# Designing a minibinder against YybR

The target is YybR, a putative bacterial HTH-type transcriptional regulator.

Target sequence: MAKTPTGKSTLPKTDARPPAVRKKEGRSESAKEVSCPVESTLEAIGGRWKVLIIYHLLEATHRFGELTRLLQGVSARTLTRQLRELEESGIIDRHVHQVIPPKVEYSLTDLGRALEPVLQAMHAWGEQVDSRRK

Starting minibinder: GFEEMIEEFFKRLRKNMLEAIKEGDSKSIVKFFVYQSYAAFNEQLLEDFSKEYDIEDEEAKKELMRLFAIAKERLEELMEEIERIYAQ

Folding the sequences together gives this model.
Amino acid sequence: MAKTPTGKSTLPKTDARPPAVRKKEGRSESAKEVSCPVESTLEAIGGRWKVLIIYHLLEATHRFGELTRLLQGVSARTLTRQLRELEESGIIDRHVHQVIPPKVEYSLTDLGRALEPVLQAMHAWGEQVDSRRK
Amino acid sequence: GFEEMIEEFFKRLRKNMLEAIKEGDSKSIVKFFVYQSYAAFNEQLLEDFSKEYDIEDEEAKKELMRLFAIAKERLEELMEEIERIYAQ
Repeated sequence: MAKTPTGKSTLPKTDARPPAVRKKEGRSESAKEVSCPVESTLEAIGGRWKVLIIYHLLEATHRFGELTRLLQGVSARTLTRQLRELEESGIIDRHVHQVIPPKVEYSLTDLGRALEPVLQAMHAWGEQVDSRRK
Repeated sequence: GFEEMIEEFFKRLRKNMLEAIKEGDSKSIVKFFVYQSYAAFNEQLLEDFSKEYDIEDEEAKKELMRLFAIAKERLEELMEEIERIYAQ
């Protein structure tokens, strides 16, 4: 039955059926699987330090000691964890040079460099916020 | 002097190393944190030494290499301590 009114396009109406108990399905797994790709980006670069690390590495390869000086307030231990996570995400490469004195350097991968437009957009938006506070 | 600079650095590095271990970092993470901190320290040591001495002078080169050897010995002591702690 169902009858329908009409319209121009059919949007049928519908009959109201009782809401089925949606079993569906085990969709009960935490619906956290509904993801926006922006969420993937946040998982890869979120937090206080990762965006700033990438920002400096867009300009040059940097030694670990240089990064500690560029990122005011970061401890060497915190920086080490952030760099490890970026490396595990495929965003940076680490280069260990067994010379005297030894060097540890970091550079962006191709995936990491592809974040440049994202950082530029964040920077531009931040400038708008700063202008409104002045 | 420079030997005091080395001692102060490694005292702080050891303290931070032990804190990282206490907080549950893995052995490999702790060893790498210690190694790259040591590498960064040697870069600073070279820079500071070069402000006071001409590193092309042969006696200055010998002294710099001696200082690097001291720092390397302290690094090796920390690496052995890490191995002992994680072997328990």

All structures and changes in binding described here are computed predictions, and none has been checked by experiment.

## 1. Binder position 36

The first mutant has tyrosine in place of Gln36, in the binder's second helix. The glutamine packs against the target's Phe64 and Val104 and hydrogen-bonds to its Thr80 and Tyr106.

Predicted binding is much weaker than for the starting design, which remains the current lead. No reliable bound arrangement emerges. A rigid aromatic ring is probably too bulky here and cannot reproduce the amide's hydrogen bonds.

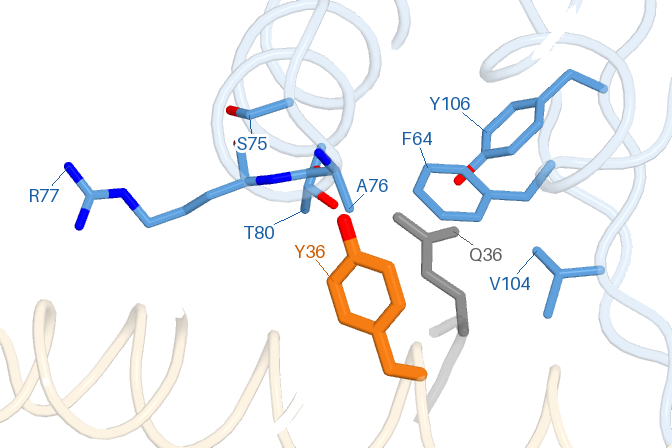
Tyrosine in place of Gln36, overlaid on the earlier pose near target Phe64, Thr80, Val104 and Tyr106, with the old side chain gray, the new one orange and target residues blue. The close-ups each come from a single predicted structure, whose polar contacts are dashed; only those that persist from model to model count as bonds in the text.

## 2. Binder position 42

Phenylalanine goes in place of Asn42, a second-helix residue that only grazes the target's loop at Pro101 and Pro102.

The mutant's predicted binding is weaker. The ring does rest against Pro101, as aromatic groups often do with proline, so the contacts leave the loss unexplained.

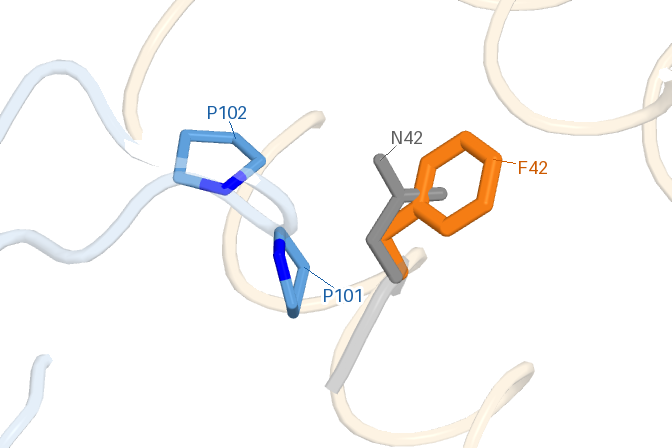
Phenylalanine in place of Asn42, with target Pro101 and Pro102.

## 3. Binder position 46

One turn further along, phenylalanine is tried in place of Leu46, which lies against the target's Pro101.

Predicted binding weakens. Phe46 keeps no stable contact with the target, suggesting that the flat ring cannot settle where the branched leucine fits.

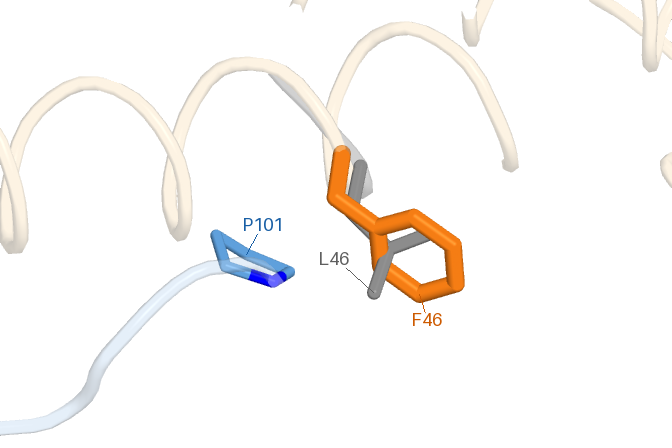
Phenylalanine in place of Leu46, with target Pro101.

## 4. Binder positions 20 and 39

This mutant combines tryptophan in place of Ala20, in the first helix, with valine in place of Ala39, in the second. The alanines touch the target's Arg77 and Pro102, respectively.

Together they give much weaker predicted binding. Trp20 still meets Arg77, but Val39 now lies against target Val104 and the binder shifts. Its Phe32 gains contact with target Thr80, and its Gln36 trades a hydrogen bond to Thr80 for one to Arg94. Binder Tyr35 and Leu46 lose their hold on target Val104 and Pro101. Added bulk may displace the helices, though either mutation could be responsible.

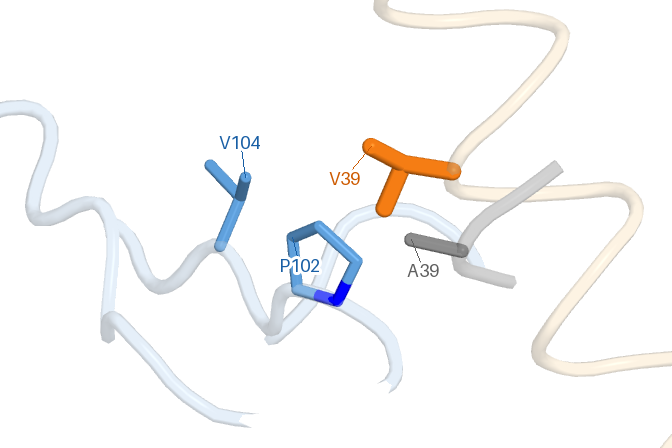
Valine in place of Ala39, with target Pro102 and Val104.

## 5. Binder positions 25 and 33

Here the binder has asparagine in place of Asp25 and leucine in place of Phe33. Asp25, in the loop between the first two helices, brushes the target's Arg77 and Arg81. Phe33, in the second helix, covers the target's helical residues Ala76, Arg77 and Thr80.

Predicted binding is far weaker, and the mutant finds no dependable pose. It gives up both a negative charge near two arginines and a broad aromatic surface, and the two effects cannot be separated here.

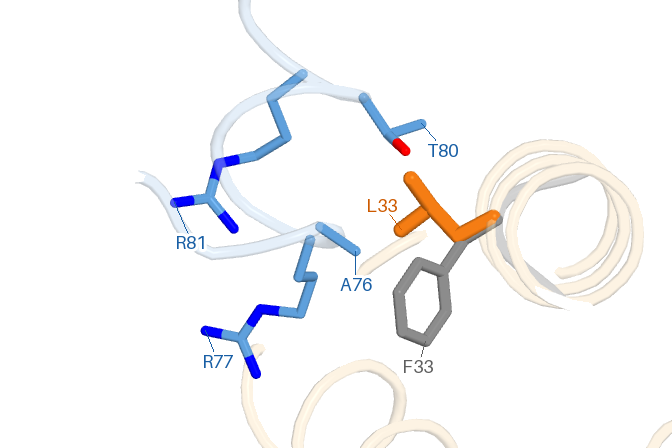
Leucine in place of Phe33, overlaid on the earlier pose near target Ala76, Arg77, Thr80 and Arg81.

## 6. Binder positions 33 and 36

The next pair is tryptophan in place of Phe33 and leucine in place of Gln36. Phe33 contacts the target's Ala76, Arg77 and Thr80, while Gln36 touches its Phe64 and Val104 and hydrogen-bonds to Thr80 and Tyr106.

The result is much weaker predicted binding. Trp33 keeps Arg77 and Thr80 but loses Ala76. Leu36 lies against Phe64, Thr80 and Val104, without hydrogen bonds. Binder Phe32 also gains target Thr80, while binder Tyr35 leaves target Val104. The lost polar bonds, the larger ring or both could account for the decline.

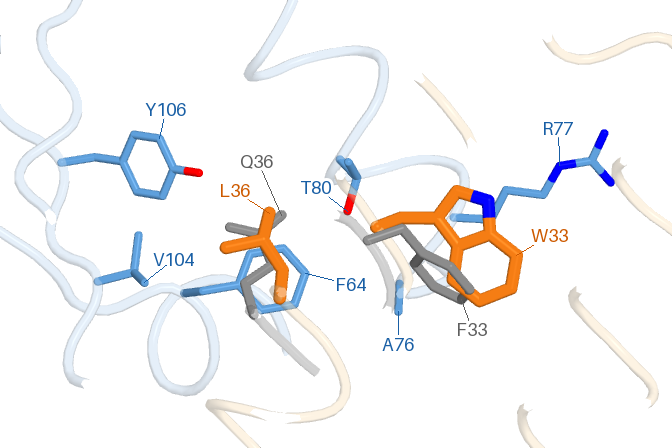
Tryptophan in place of Phe33 and leucine in place of Gln36, with target Phe64, Ala76, Arg77, Thr80, Val104 and Tyr106.

## 7. Binder position 25

Alanine in place of Asp25 changes only the loop residue that lightly touches the target's Arg77 and Arg81.

Predicted binding becomes much weaker, with no trustworthy pose. Even with little direct contact, the carboxylate may attract the arginines or help shape the binder's loop. Losing it could also explain mutant 5, so the effect of leucine at binder position 33 remains unknown.

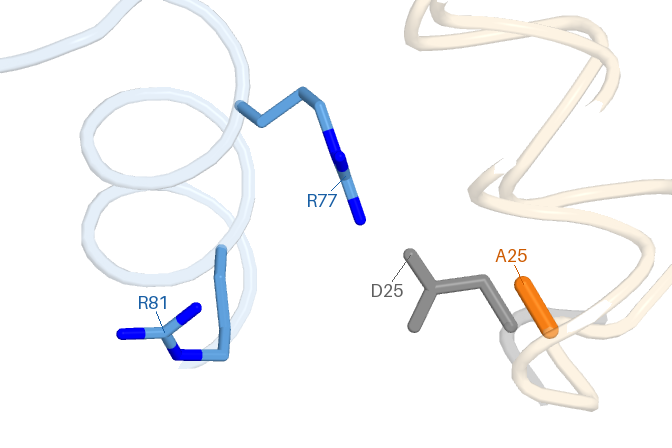
Alanine in place of Asp25, with target Arg77 and Arg81.

## 8. Binder position 43

This mutant carries phenylalanine in place of Glu43, a second-helix residue that forms a salt bridge with Arg63 in a target loop.

Its predicted binding is far weaker, and its position on the target is uncertain. An uncharged ring cannot replace the salt bridge, which probably anchors this end of the helix.

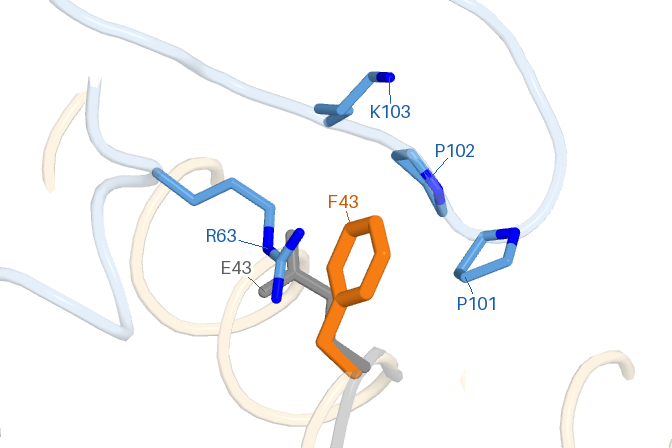
Phenylalanine in place of Glu43, with target Arg63, Pro101, Pro102 and Lys103.

## 9. Binder position 39

Glutamate goes in place of Ala39, whose methyl group sits against the target's Pro102.

Much weaker predicted binding follows, without a convincing bound structure. A long, charged side chain is likely hard to accommodate against proline. Limited room here would also fit the shift seen with valine in mutant 4.

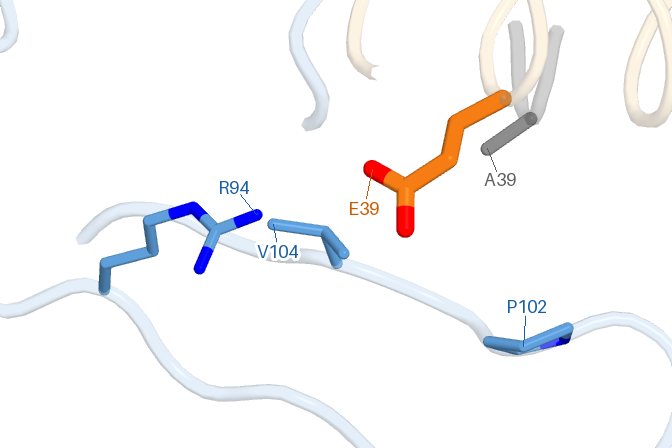
Glutamate in place of Ala39, with target Arg94, Pro102 and Val104.

## 10. Binder position 32

The mutation is isoleucine in place of Phe32, in the second helix. The phenylalanine rests on the target's strand residues Arg94, Val96 and Val104.

Predicted binding is stronger, and this mutant becomes the current lead. Ile32 packs instead against Thr80 and Arg84 on the target's helix. Binder Ile29 also reaches Arg84, and binder Gln36 gains a hydrogen bond to target Arg94. The smaller side chain seems to let the binder settle against that helix while opening access to Arg94.

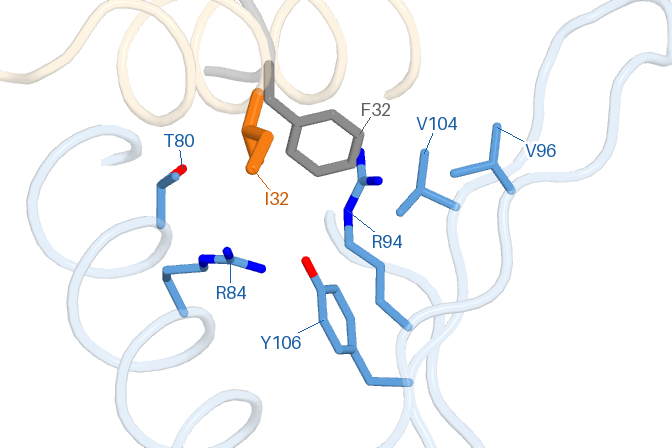
Isoleucine in place of Phe32, with target Thr80, Arg84, Arg94, Val96, Val104 and Tyr106.

## 11. Binder position 68

With Ile32 carried forward, arginine is tried in place of Phe68. This third-helix residue contacts the target's Ile100 and Pro101.

Against the current lead, predicted binding is much weaker. Arg68 retains only Pro101. Elsewhere, binder Phe33 loses target Ala76, binder Leu46 loses Pro101, and binder Gln36 loses its bond to target Arg94. A charged group probably suits this nonpolar loop poorly, and the disturbance appears to spread across the interface.

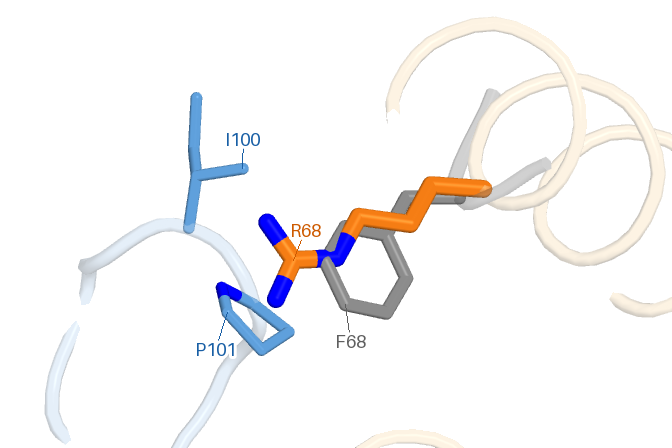
Arginine in place of Phe68, with target Ile100 and Pro101.

## 12. Binder position 25

Leucine goes in place of Asp25, which in the current lead forms salt bridges with the target's Arg77 and Arg81.

The mutation weakens predicted binding. Leu25 makes no lasting target contact, and binder Gln36 loses both its hydrogen bond to target Arg94 and its packing against Tyr106. As with alanine, the missing negative charge is the likely cause.

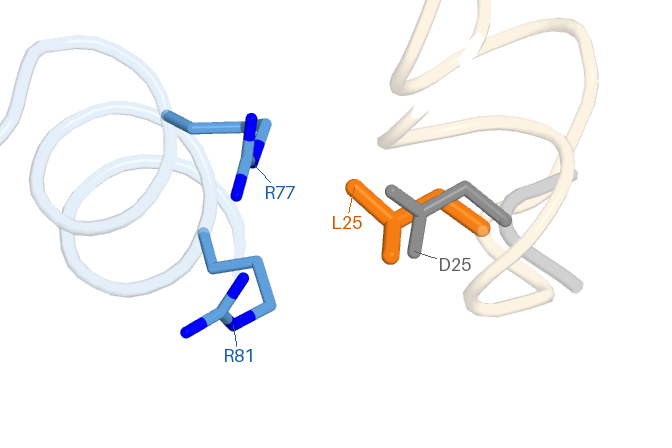
Leucine in place of Asp25, with target Arg77 and Arg81.

## 13. Binder position 33

This mutant has glutamine in place of Phe33, the ring spanning the target's Ala76, Arg77 and Thr80.

Predicted binding is far weaker, and no well-defined complex results. A flexible polar side chain presumably cannot cover the methyl groups of Ala76 and Thr80 and the hydrocarbon stem of Arg77 as phenylalanine does.

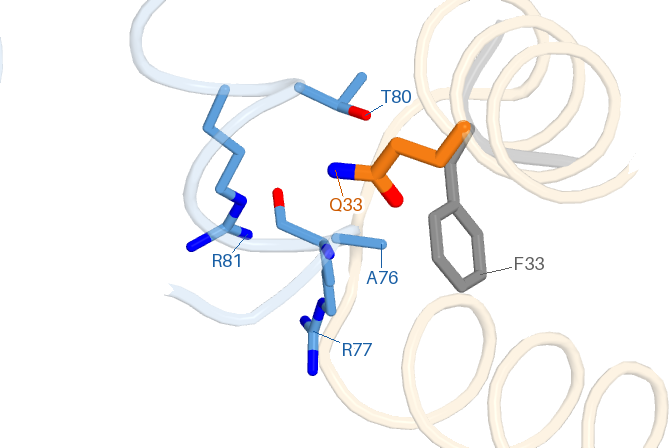
Glutamine in place of Phe33, overlaid on the earlier pose near target Ala76, Arg77, Thr80 and Arg81.

## 14. Binder position 36

Asparagine in place of Gln36 shortens the side chain by one carbon. In the current lead, the glutamine packs against the target's Phe64, Val104 and Tyr106 and hydrogen-bonds to its Thr80, Arg94 and Tyr106.

Stronger predicted binding makes this mutant the current lead. Asn36 keeps the Phe64 contact and the bonds to Arg94 and Tyr106, giving up the rest. Having fewer contacts does not explain the gain, but a shorter amide may fit with less strain and sacrifice less flexibility on binding.

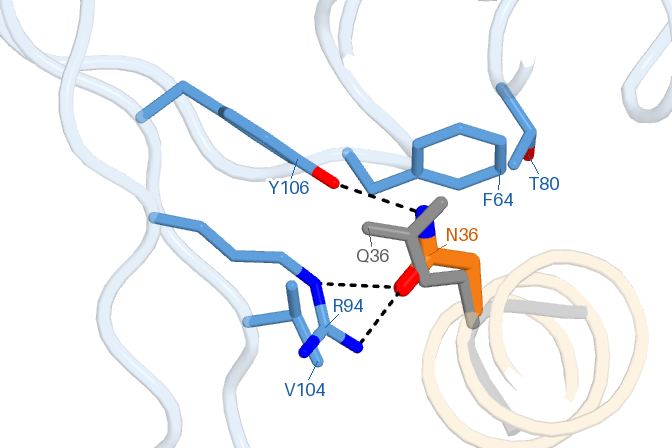
Asparagine in place of Gln36, with target Phe64, Thr80, Arg94, Val104 and Tyr106.

## 15. Binder position 23

The binder, now carrying Ile32 and Asn36, receives aspartate in place of Glu23. This first-helix glutamate lies against the target's Arg77 and forms a salt bridge with it.

Predicted binding is essentially unchanged, so the current lead stays. Asp23 preserves both interactions, suggesting that either acid can reach the flexible arginine.

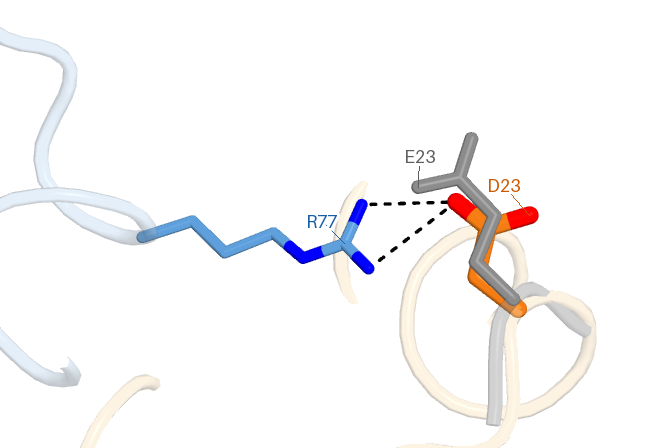
Aspartate in place of Glu23, with target Arg77.

## 16. Binder positions 20 and 65

Two mutations come together: glycine in place of Ala20, which touches the target's Arg77, and lysine in place of Met65, a third-helix residue against the target's Ile100.

There is little difference in predicted binding, and neither is kept. Gly20 hardly reaches Arg77, Lys65 has no consistent target contact, and binder Glu23 stops packing against Arg77. These contacts may contribute little, although opposing effects could be hidden within the pair.

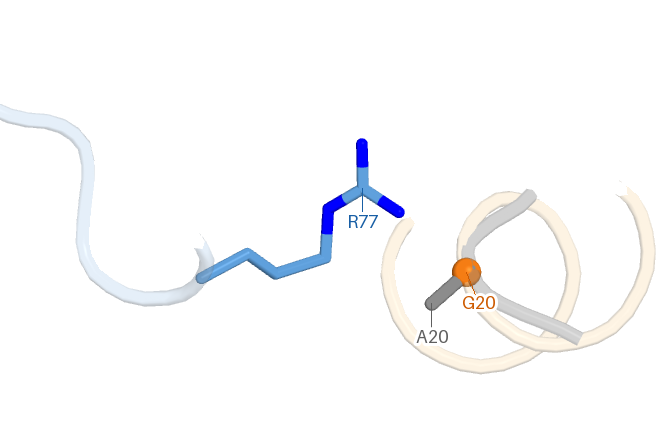
Glycine in place of Ala20, with target Arg77.

## 17. Binder position 36

Tryptophan is tried in place of Asn36, which touches the target's Phe64 and hydrogen-bonds to its Arg94 and Tyr106.

Predicted binding turns much weaker, with no credible pose. As with tyrosine, a large ring probably crowds a site suited to a compact amide.

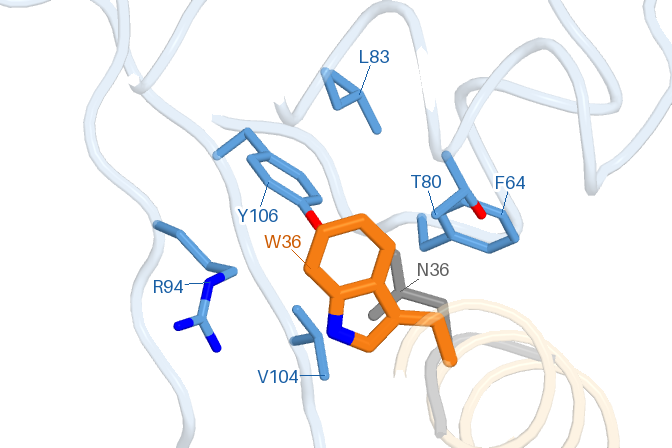
Tryptophan in place of Asn36, with target Phe64, Thr80, Leu83, Arg94, Val104 and Tyr106.

## 18. Binder position 35

Phenylalanine in place of Tyr35 removes the hydroxyl from a second-helix ring that lies across the target's Val96 and Val104.

Predicted binding stays about level, and the current lead keeps its tyrosine. Phe35 contacts both valines and adds target Pro102, while binder Leu46 loses target Pro101. The ring appears to matter more than its hydroxyl.

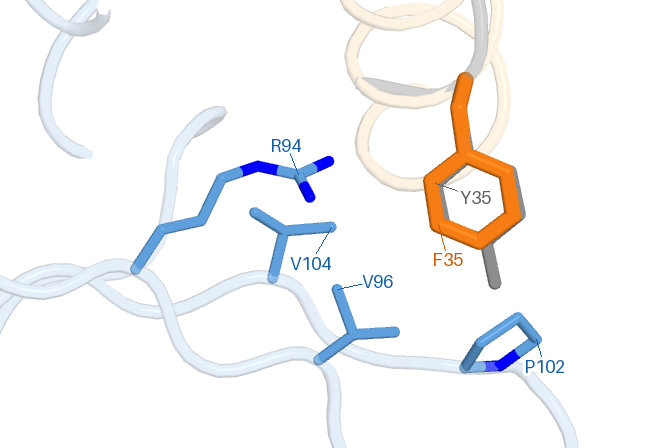
Phenylalanine in place of Tyr35, with target Arg94, Val96, Pro102 and Val104.

## 19. Binder positions 23 and 29

This mutant pairs aspartate in place of Glu23 with leucine in place of Ile29. Glu23 packs against the target's Arg77 and forms a salt bridge with it, while Ile29, early in the second helix, touches the target's Arg84.

Predicted binding is stronger, and both mutations are kept. Asp23 maintains the Arg77 interactions, and Leu29 spreads across target Thr80, Arg81 and Arg84. New hydrogen bonds join binder Ser26 to Arg84 and binder Asn36 to Thr80. Since Asp23 alone made little difference in mutant 15, leucine probably supplies the gain through a better fit to the helix, though it is not tested by itself.

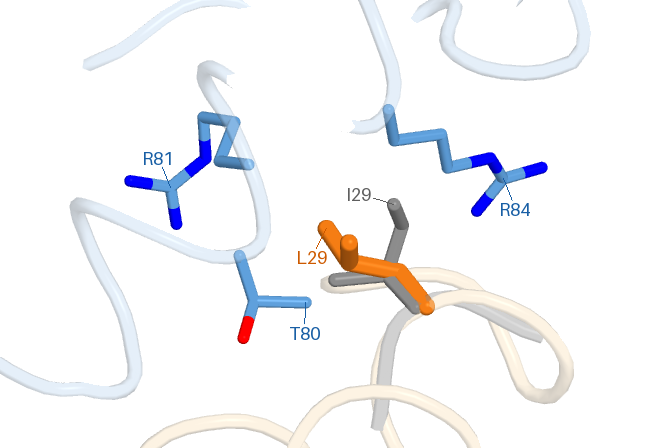
Leucine in place of Ile29, with target Thr80, Arg81 and Arg84.

## What the predictions favor against YybR

Mutant 19 is the best design overall, differing from the start by Asp23, Leu29, Ile32 and Asn36. Its interface is modelled with confidence, and its predicted binding is much stronger than the starting design's.

Final minibinder: GFEEMIEEFFKRLRKNMLEAIKDGDSKSLVKIFVYNSYAAFNEQLLEDFSKEYDIEDEEAKKELMRLFAIAKERLEELMEEIERIYAQ

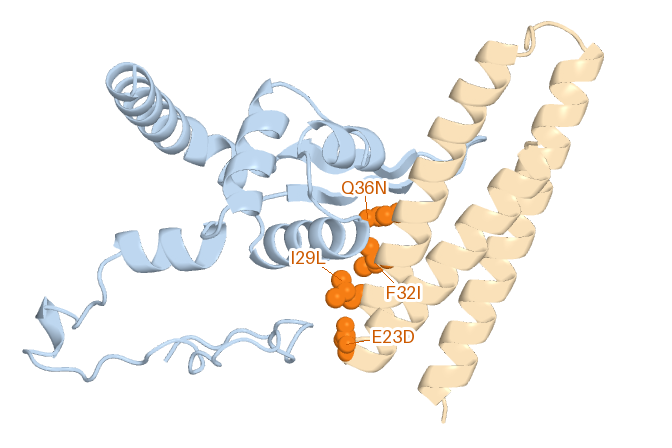
The whole final complex, with the target pale blue, the binder pale orange and side chains that differ from the start as orange spheres.

Along the target helix from Ala76 to Arg84, the predictions favor nonpolar packing bordered by negative charge. Binder Leu29, Ile32 and Phe33 supply the packing. Aspartate at binder position 25 and either acid at 23 pair with target Arg77, while binder Glu43 pairs with target Arg63 further along the interface.

Binder position 36 is best served by a short amide that can hydrogen-bond to the target's Thr80, Arg94 and Tyr106. Either tyrosine or phenylalanine at binder position 35 covers target Val96 and Val104. The target's loop from Ile100 to Pro102 suits the binder's nonpolar Leu46 and Phe68, with a small alanine at binder position 39.

In the binder, the predictions argue against large rings at 36, phenylalanine at 32, 42 or 46, glutamine at 33, glutamate at 39 and arginine at 68, and against giving up the negative charge at 25 or 43.